Designing a nanobody against the Doc toxin

The target is the bacterial death on curing protein, or Doc toxin, and the sequence here may be one domain of it. The site is a largely helical surface with a short strand beside it.

Target sequence: MACEFHPAANGELFDAVTYYDSINLDLGNQFIQEVEQALDRIEQYPQAWAALSENTRRCRLQSFPYGVVYQVAAQGILIVAIMHLQRKPGYWSDRFT

Starting nanobody (VHH): QVQLQESGGGLVQAGGSLRLSCAASGRTSSIDNMGWYRQAPGKEREFVATINKDGSTDYADSVKGRFTISRDNAKNTVYLQMNSLKPEDTAVYYCAAAYPFISIGSFRNEEYVNYWGQGTQVTVSS

Modelled complex:
């Protein structure tokens, strides 16, 4: 099942890429690549990554201090956050019902 | 940053055609879906069409069969060919662009749009 982004997670992706582009475009491109790789791993092994709460898990990027926070639901995988690892887990709790 | 510049709007009689263009400049390598929204007077802005870098397309039901979206990736430009225009197609047409990893269907929700153009007026007279 393909991953779908919550709009706030899409905004966090945009913010992170914007930040790394301000350093250099190669870093912004690498960030996007690592997010893509994380999404592929999540789709392949949706239960393999560390649980953050009852219904959420986090797959960390390899080179950046970010994780992809996701939920496995009946209709597929929802990407809840592109989370900087220094943030407190659960800040995205308003993104579900 | 990305800037989107629309062109090709204008006045046309019902049954006529127009072709809109949207050129993207700036950090265009991060743009995956590009497309069009429109807003008629007194209405909410609505999805019209989108095209992905891979060439896949999606259309609103109200324009399917009449509008064709296409893309020149080398020029970072998308085109909307609008045929068989009707008075209800009258609107400001906005170019829109989104970052990677959203499905082409998600582009129908404007909360996923990362960049907007200024808009170009299309007026279809009876």
């Amino acid at each position: 099942m393909a991953c779908e982004f919550h709009p706030a997670a899409n905004g966090e992706l945009f913010d992170a890429v914007t930040y790394y582009d301000s350093i250099n475009l190669d870093l912004g491109n690498q960030f996007i690549q690592e997010v893509e790789q994380a999404l592929d791993r999540i789709e392949q092994y949706p239960q393999a990554w560390a649980a953050l709460s009852e219904n959420t898990r986090r797959c960390r990027l390899q080179s950046f201090p970010y994780g992809v926070v996701y939920q496995v639901a009946a209709q597929g995988i929802l990407i809840v956050a592109i989370m900087h690892l220094q943030r407190k887990p659960g800040y995205w709790s308003d993104r579900f019902t | 940053q990305v800037q989107l510049q629309e062109s090709g709007g204008g006045l046309v009689q019902a049954g006529g055609s127009l072709r809109l263009s949207c050129a993207a400049s700036g950090r265009t390598s991060s743009i995956d879906n590009m497309g069009w929204y429109r807003q008629a007077p007194g209405k909410e802005r609505e999805f019209v069409a989108t095209i992905n870098k891979d060439g896949s397309t999606d259309y609103a039901d109200s324009v399917k069969g009449r509008f064709t979206i296409s893309r020149d990736n080398a020029k970072n430009t998308v085109y909307l060919q609008m045929n068989s225009l009707k008075p209800e197609d009258t609107a400001v047409y906005y170019c829109a662009a989104a970052y990677p990893f959203i499905s082409i269907g998600s582009f129908r929700n404007e909360e996923y749009v990362n960049y907007w153009g200024q808009g170009t007026q299309v007026t279809v007279s009876s």

All structures and binding outcomes here are computed predictions, and none comes from an experiment. Residues are numbered sequentially along each chain, not by an antibody scheme.

The starting binder meets the target mainly through its CDR3 loop, with help from R27 in CDR1. Each mutant is made from, and compared with, the best design so far, called the template.

For binding to the target, is the Y112R mutant an upgrade or a downgrade?

Prediction: A downgrade. Binder Y112, in CDR3, rests against target F5, H6, P7 and N10. Its hydroxyl hydrogen-bonds to the F5 backbone, and its own backbone bonds to N10. The mutant has no reliable pose, suggesting that a flexible, charged arginine suits this patch poorly.

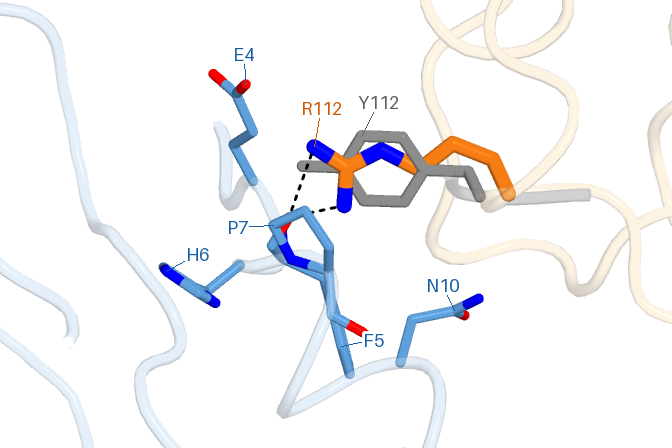
Y112R beside target F5, H6, P7 and N10, with the old side chain gray, the new one orange and target residues blue. In every panel, a dashed line is a polar contact in that particular model; only those that persist from model to model count as bonds in the text.

R27S with Y112E: keep or toss, binding-wise?

Prediction: Toss; binding worsens. Binder R27 forms a salt bridge with target D21, hydrogen-bonds to N29 and leans on L25. Serine lacks its reach and charge, while glutamate replaces the Y112 ring with an acid. The complex is too uncertain to show which matters more.

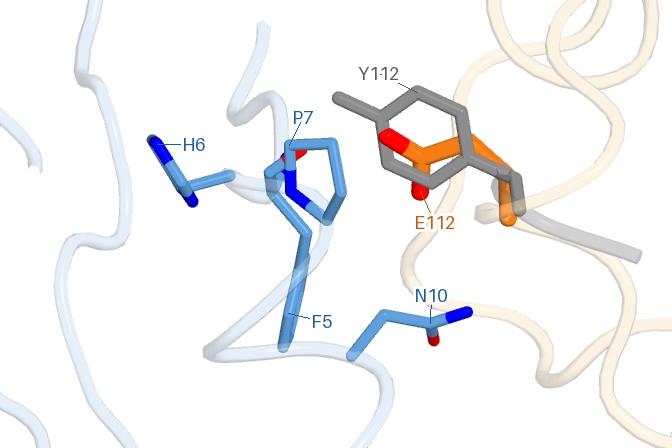
Y112E beside target F5, H6, P7 and N10.

Is the R27W, Y99W mutant worth synthesizing if my goal is tighter binding?

Prediction: No, it probably binds worse. Binder Y99, in CDR3, lies on the hydrophobic target residues L13, F14 and V17. Tryptophan may be too bulky there, and at position 27 it cannot form a salt bridge. No dependable pose emerges to test either idea.

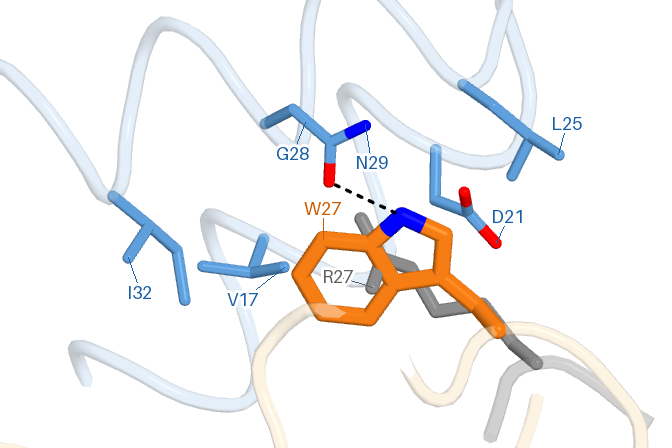
R27W near target D21, L25, N29 and I32.

Does binding rise after Y99F and Y112R?

Prediction: No, it falls. The binder's placement becomes uncertain. Y99F removes only a hydroxyl, and Y112R is already unfavorable alone, so the arginine could account for the decline.

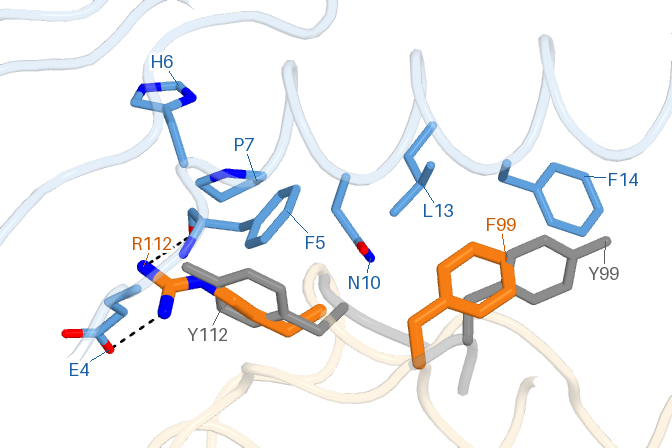
Y112R and Y99F with target F5, P7, N10, L13 and F14.

Does the R27S, I102F, Y115F mutant bind less or more avidly than the template?

Prediction: Less avidly. In the template's CDR3, I102 only grazes target F5 and N10, while Y115 sits against target F14. The mutant enlarges the former, strips the hydroxyl from the latter and gives up the R27 charge. Its contacts are unresolved, so the cause stays open.

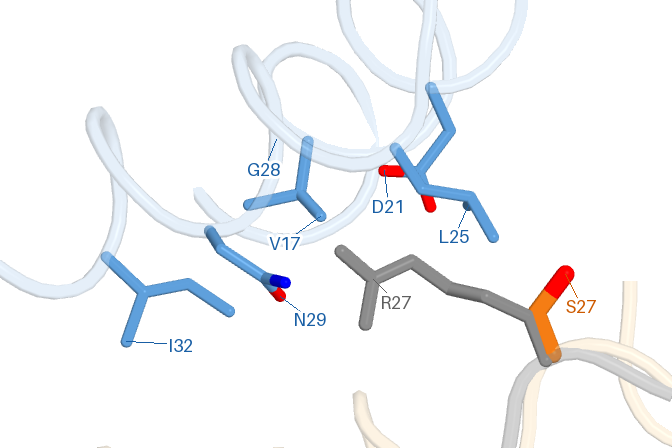
R27S, overlaid on the template's pose, near target D21, L25 and N29.

Is S106T an upgrade or a downgrade for binding?

Prediction: Neither; a sideways move. Binder S106, in CDR3, brushes target E4, and threonine makes a hydrogen bond to it. That bond may simply replace one to water, for little net gain. The template keeps serine.

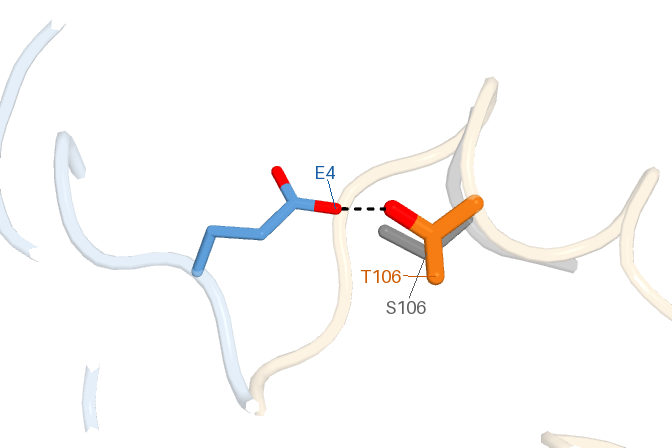
S106T beside target E4.

F101I, I102T and S106R: keep or toss?

Prediction: Toss; binding weakens. Binder F101, in CDR3, nestles among target F5, L13, I32, V35, E36 and L39. Isoleucine may fill this mostly hydrophobic space less well, but the mutant also makes position 102 polar and 106 charged, and it yields no trustworthy pose.

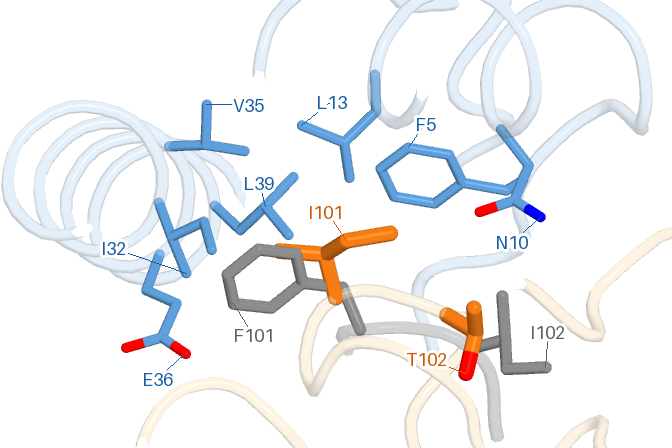
F101I and I102T among target F5, N10, L13, I32 and L39.

If I want tighter binding, is the R27L, Y112N, Y115R mutant worth making?

Prediction: No, it is likely a weaker binder. Leucine cannot pair with target D21, asparagine offers less surface to target F5 and P7, and arginine puts a charge where a ring meets target F14. Any of these could contribute, and the bound arrangement is unclear.

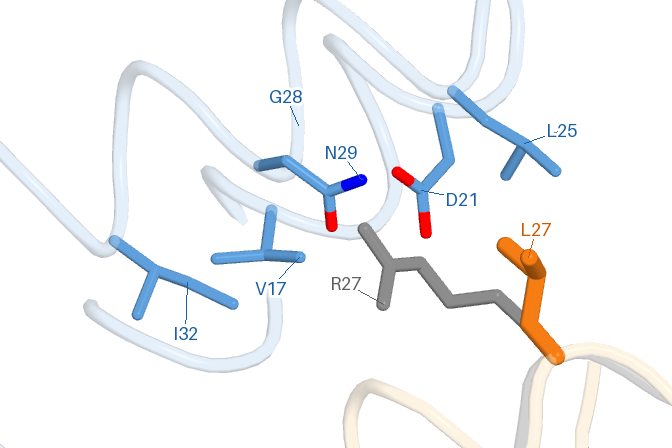
R27L, overlaid on the template's pose, near target D21, L25 and N29.

Can you determine whether binding rises after R27Y, S29T and Y112F?

Prediction: It falls. Binder S29, in CDR1, has only a glancing contact with target N29. The other substitutions remove the charge that pairs with target D21 and the hydroxyl that bonds to the target F5 backbone. They seem likelier causes, though no settled pose confirms this.

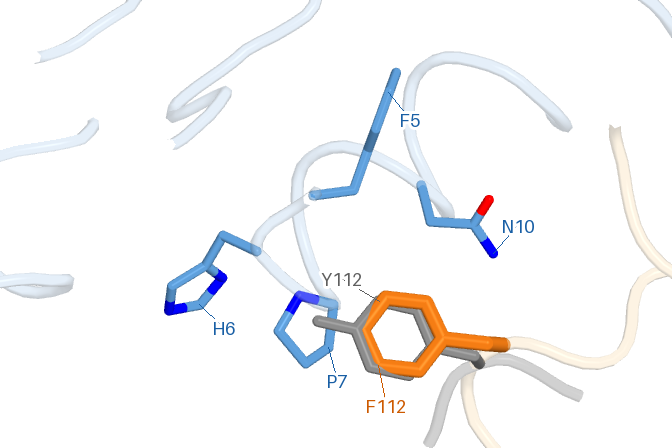
Y112F beside target F5, H6, P7 and N10.

May I ask whether the S29G, F101M, I102L mutant binds less or more avidly than the template?

Prediction: Less avidly. Glycine may loosen CDR1, methionine replaces the ring lodged near target L13 and I32 with a flexible chain, and leucine reshapes the light contact with target F5. The mutant cannot be placed reliably, and these effects cannot be separated.

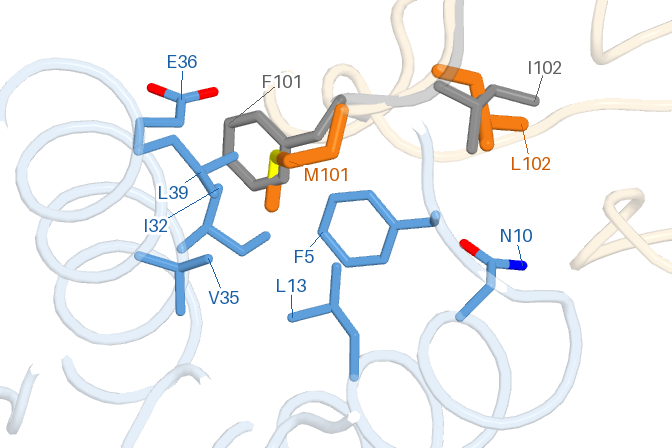
F101M and I102L among target F5, N10, L13, I32 and L39.

Is the E111T, Y112W, Y115L mutant an upgrade or a downgrade?

Prediction: A downgrade. Binder E111, in CDR3, lies against target P7, as does Y112. A larger ring at 112 may crowd that spot, and leucine at 115 takes an aromatic partner from target F14. Without a clear pose, both remain conjecture.

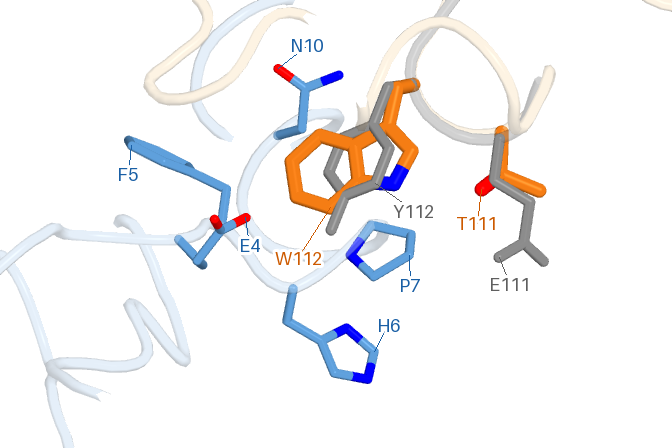
Y112W and E111T beside target F5, H6, P7 and N10.

N114E: keep or toss, binding-wise?

Prediction: Toss; binding worsens. Binder N114, in CDR3, rests on target F14, and this substitution alone leaves no convincing complex. A longer, negatively charged side chain is plausibly harder to accommodate beside that ring than a small neutral amide.

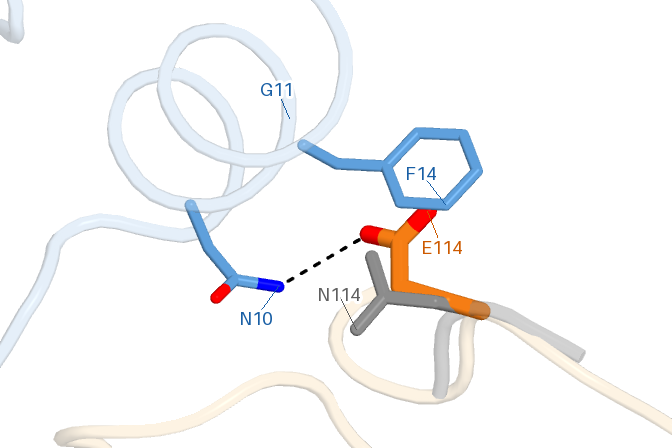
N114E near target N10, G11 and F14.

Is the E111G, Y112M mutant worth synthesizing for tighter binding?

Prediction: Probably not; binding looks about the same. Binder G111 only skims target P7 and N10. M112 loses the contact with target H6 and the bond to the F5 backbone, but still covers F5, P7 and N10 and keeps its backbone bond to N10. In this pairing, a neutral hydrophobic chain appears able to stand in for tyrosine. The template is unchanged.

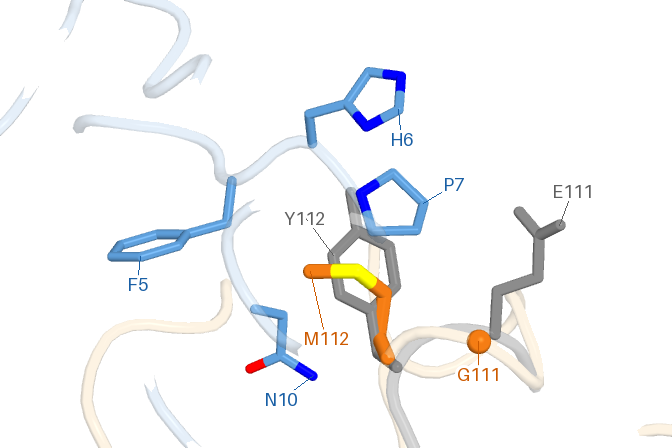
Y112M and E111G beside target F5, H6, P7 and N10.

Does binding rise after K53D and Y99F?

Prediction: Yes, it rises. Binder position 53, in CDR2, has no lasting target contact before or after, and F99 meets target L13, F14 and V17 just as tyrosine does. The contacts therefore do not explain the gain. Dropping a hydroxyl may suit that hydrophobic patch, or the charge reversal may act indirectly. Both substitutions enter the template.

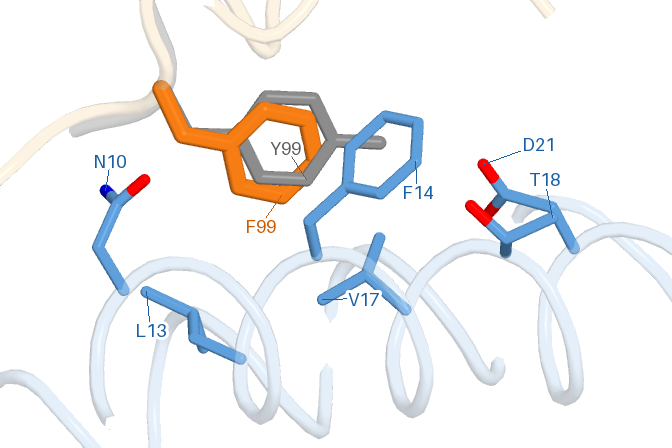
Y99F against target L13, F14 and V17.

Does the F101Y mutant bind less or more avidly than the template?

Prediction: Far more avidly. Binder Y101 stays against target F5 and L39, leaves L13, I32, V35 and E36, and gains a hydrogen bond between its backbone and that of F5. Elsewhere, binder R27 trades packing against target D21 for I32 while keeping its salt bridge, and binder F99 loses target V17. Since the new bond does not use the added hydroxyl, the gain may come from the loop settling differently. Y101 joins the template.

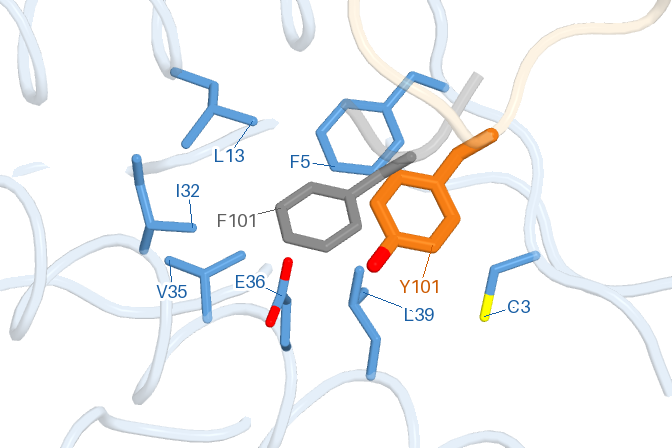
F101Y among target F5, L13, I32, E36 and L39.

For binding, is R27W with Y112S an upgrade or a downgrade?

Prediction: A large downgrade. Tryptophan cannot reproduce the salt bridge from binder R27 to target D21, and serine is probably too short to cover target H6, P7 and N10 or reach the F5 backbone. No credible pose remains, perhaps because separate anchors are disturbed together. The template stands.

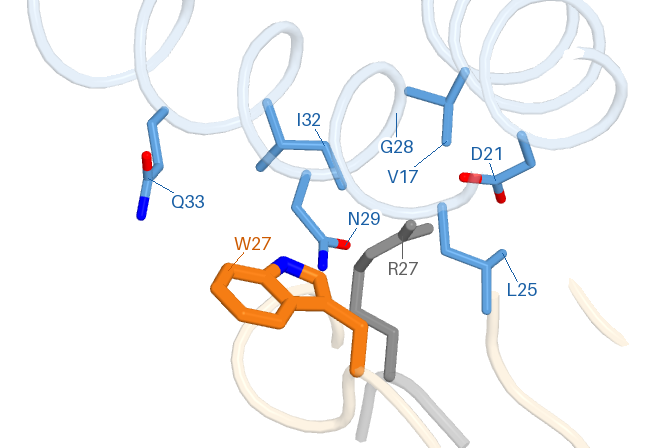
R27W near target D21, L25, N29 and I32.

D32N, P100R and Y101R: keep or toss?

Prediction: Keep; binding improves. Binder R101 gives up the backbone bond to target F5 but still lies along F5 and L39. It also rests on target E36, hydrogen-bonds to its backbone, and forms salt bridges with E36, D40 and E43. Binder I102 now settles against target F5 and N10. Binder positions 32, in CDR1, and 100, in CDR3, make no persistent contact before or after. Charge pairing by R101 is a plausible explanation, but all three substitutions make the binder more positive and none is tested alone. All are carried forward.

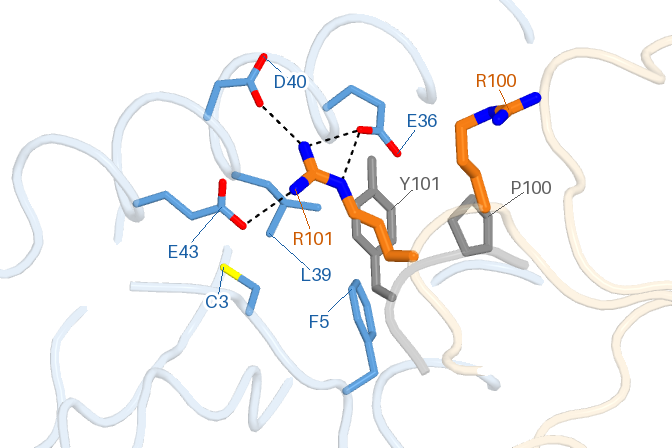
Y101R and P100R with target F5, E36, L39, D40 and E43.

The best design overall carries D32N, K53D, Y99F, P100R and F101R, and is predicted to bind far better than the starting nanobody, with a confidently modelled interface.

Final sequence: QVQLQESGGGLVQAGGSLRLSCAASGRTSSINNMGWYRQAPGKEREFVATINDDGSTDYADSVKGRFTISRDNAKNTVYLQMNSLKPEDTAVYYCAAAFRRISIGSFRNEEYVNYWGQGTQVTVSS

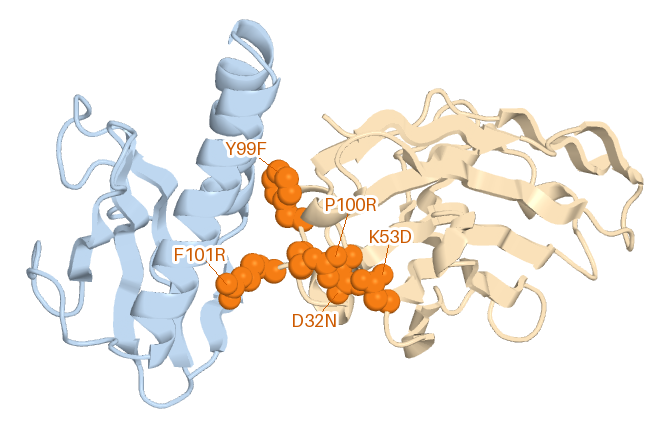
The whole final complex, with the target pale blue, the binder pale orange and side chains that differ from the start as orange spheres.

The predictions favor a binder whose CDR3 covers the target from F5 to F14 and reaches the acidic helix face at E36, D40 and E43. At binder position 101, they favor a large side chain with a polar or positive tip that can still lie against target F5 and L39. Tyrosine does far better than phenylalanine, and arginine, together with N32 and R100, does better again. Binder F99, introduced alongside D53, suits target L13 and F14, while binder N114 and Y115 also cover F14.

Binder position 112 appears to need a sizable neutral side chain, either tyrosine or, paired with G111, methionine. Binder R27 looks worth keeping for its bonds to target D21 and N29, since every mutant replacing it fares worse, though each carries other substitutions too. In the final model, the binder's framework residue Q1 adds hydrogen bonds to target T18 and D21.

The clearest substitutions to avoid are Y112R and N114E, each predicted to weaken binding on its own. Isoleucine or methionine at 101 and tryptophan at 99 or 112 are also suspect, although the evidence against them comes only from combinations.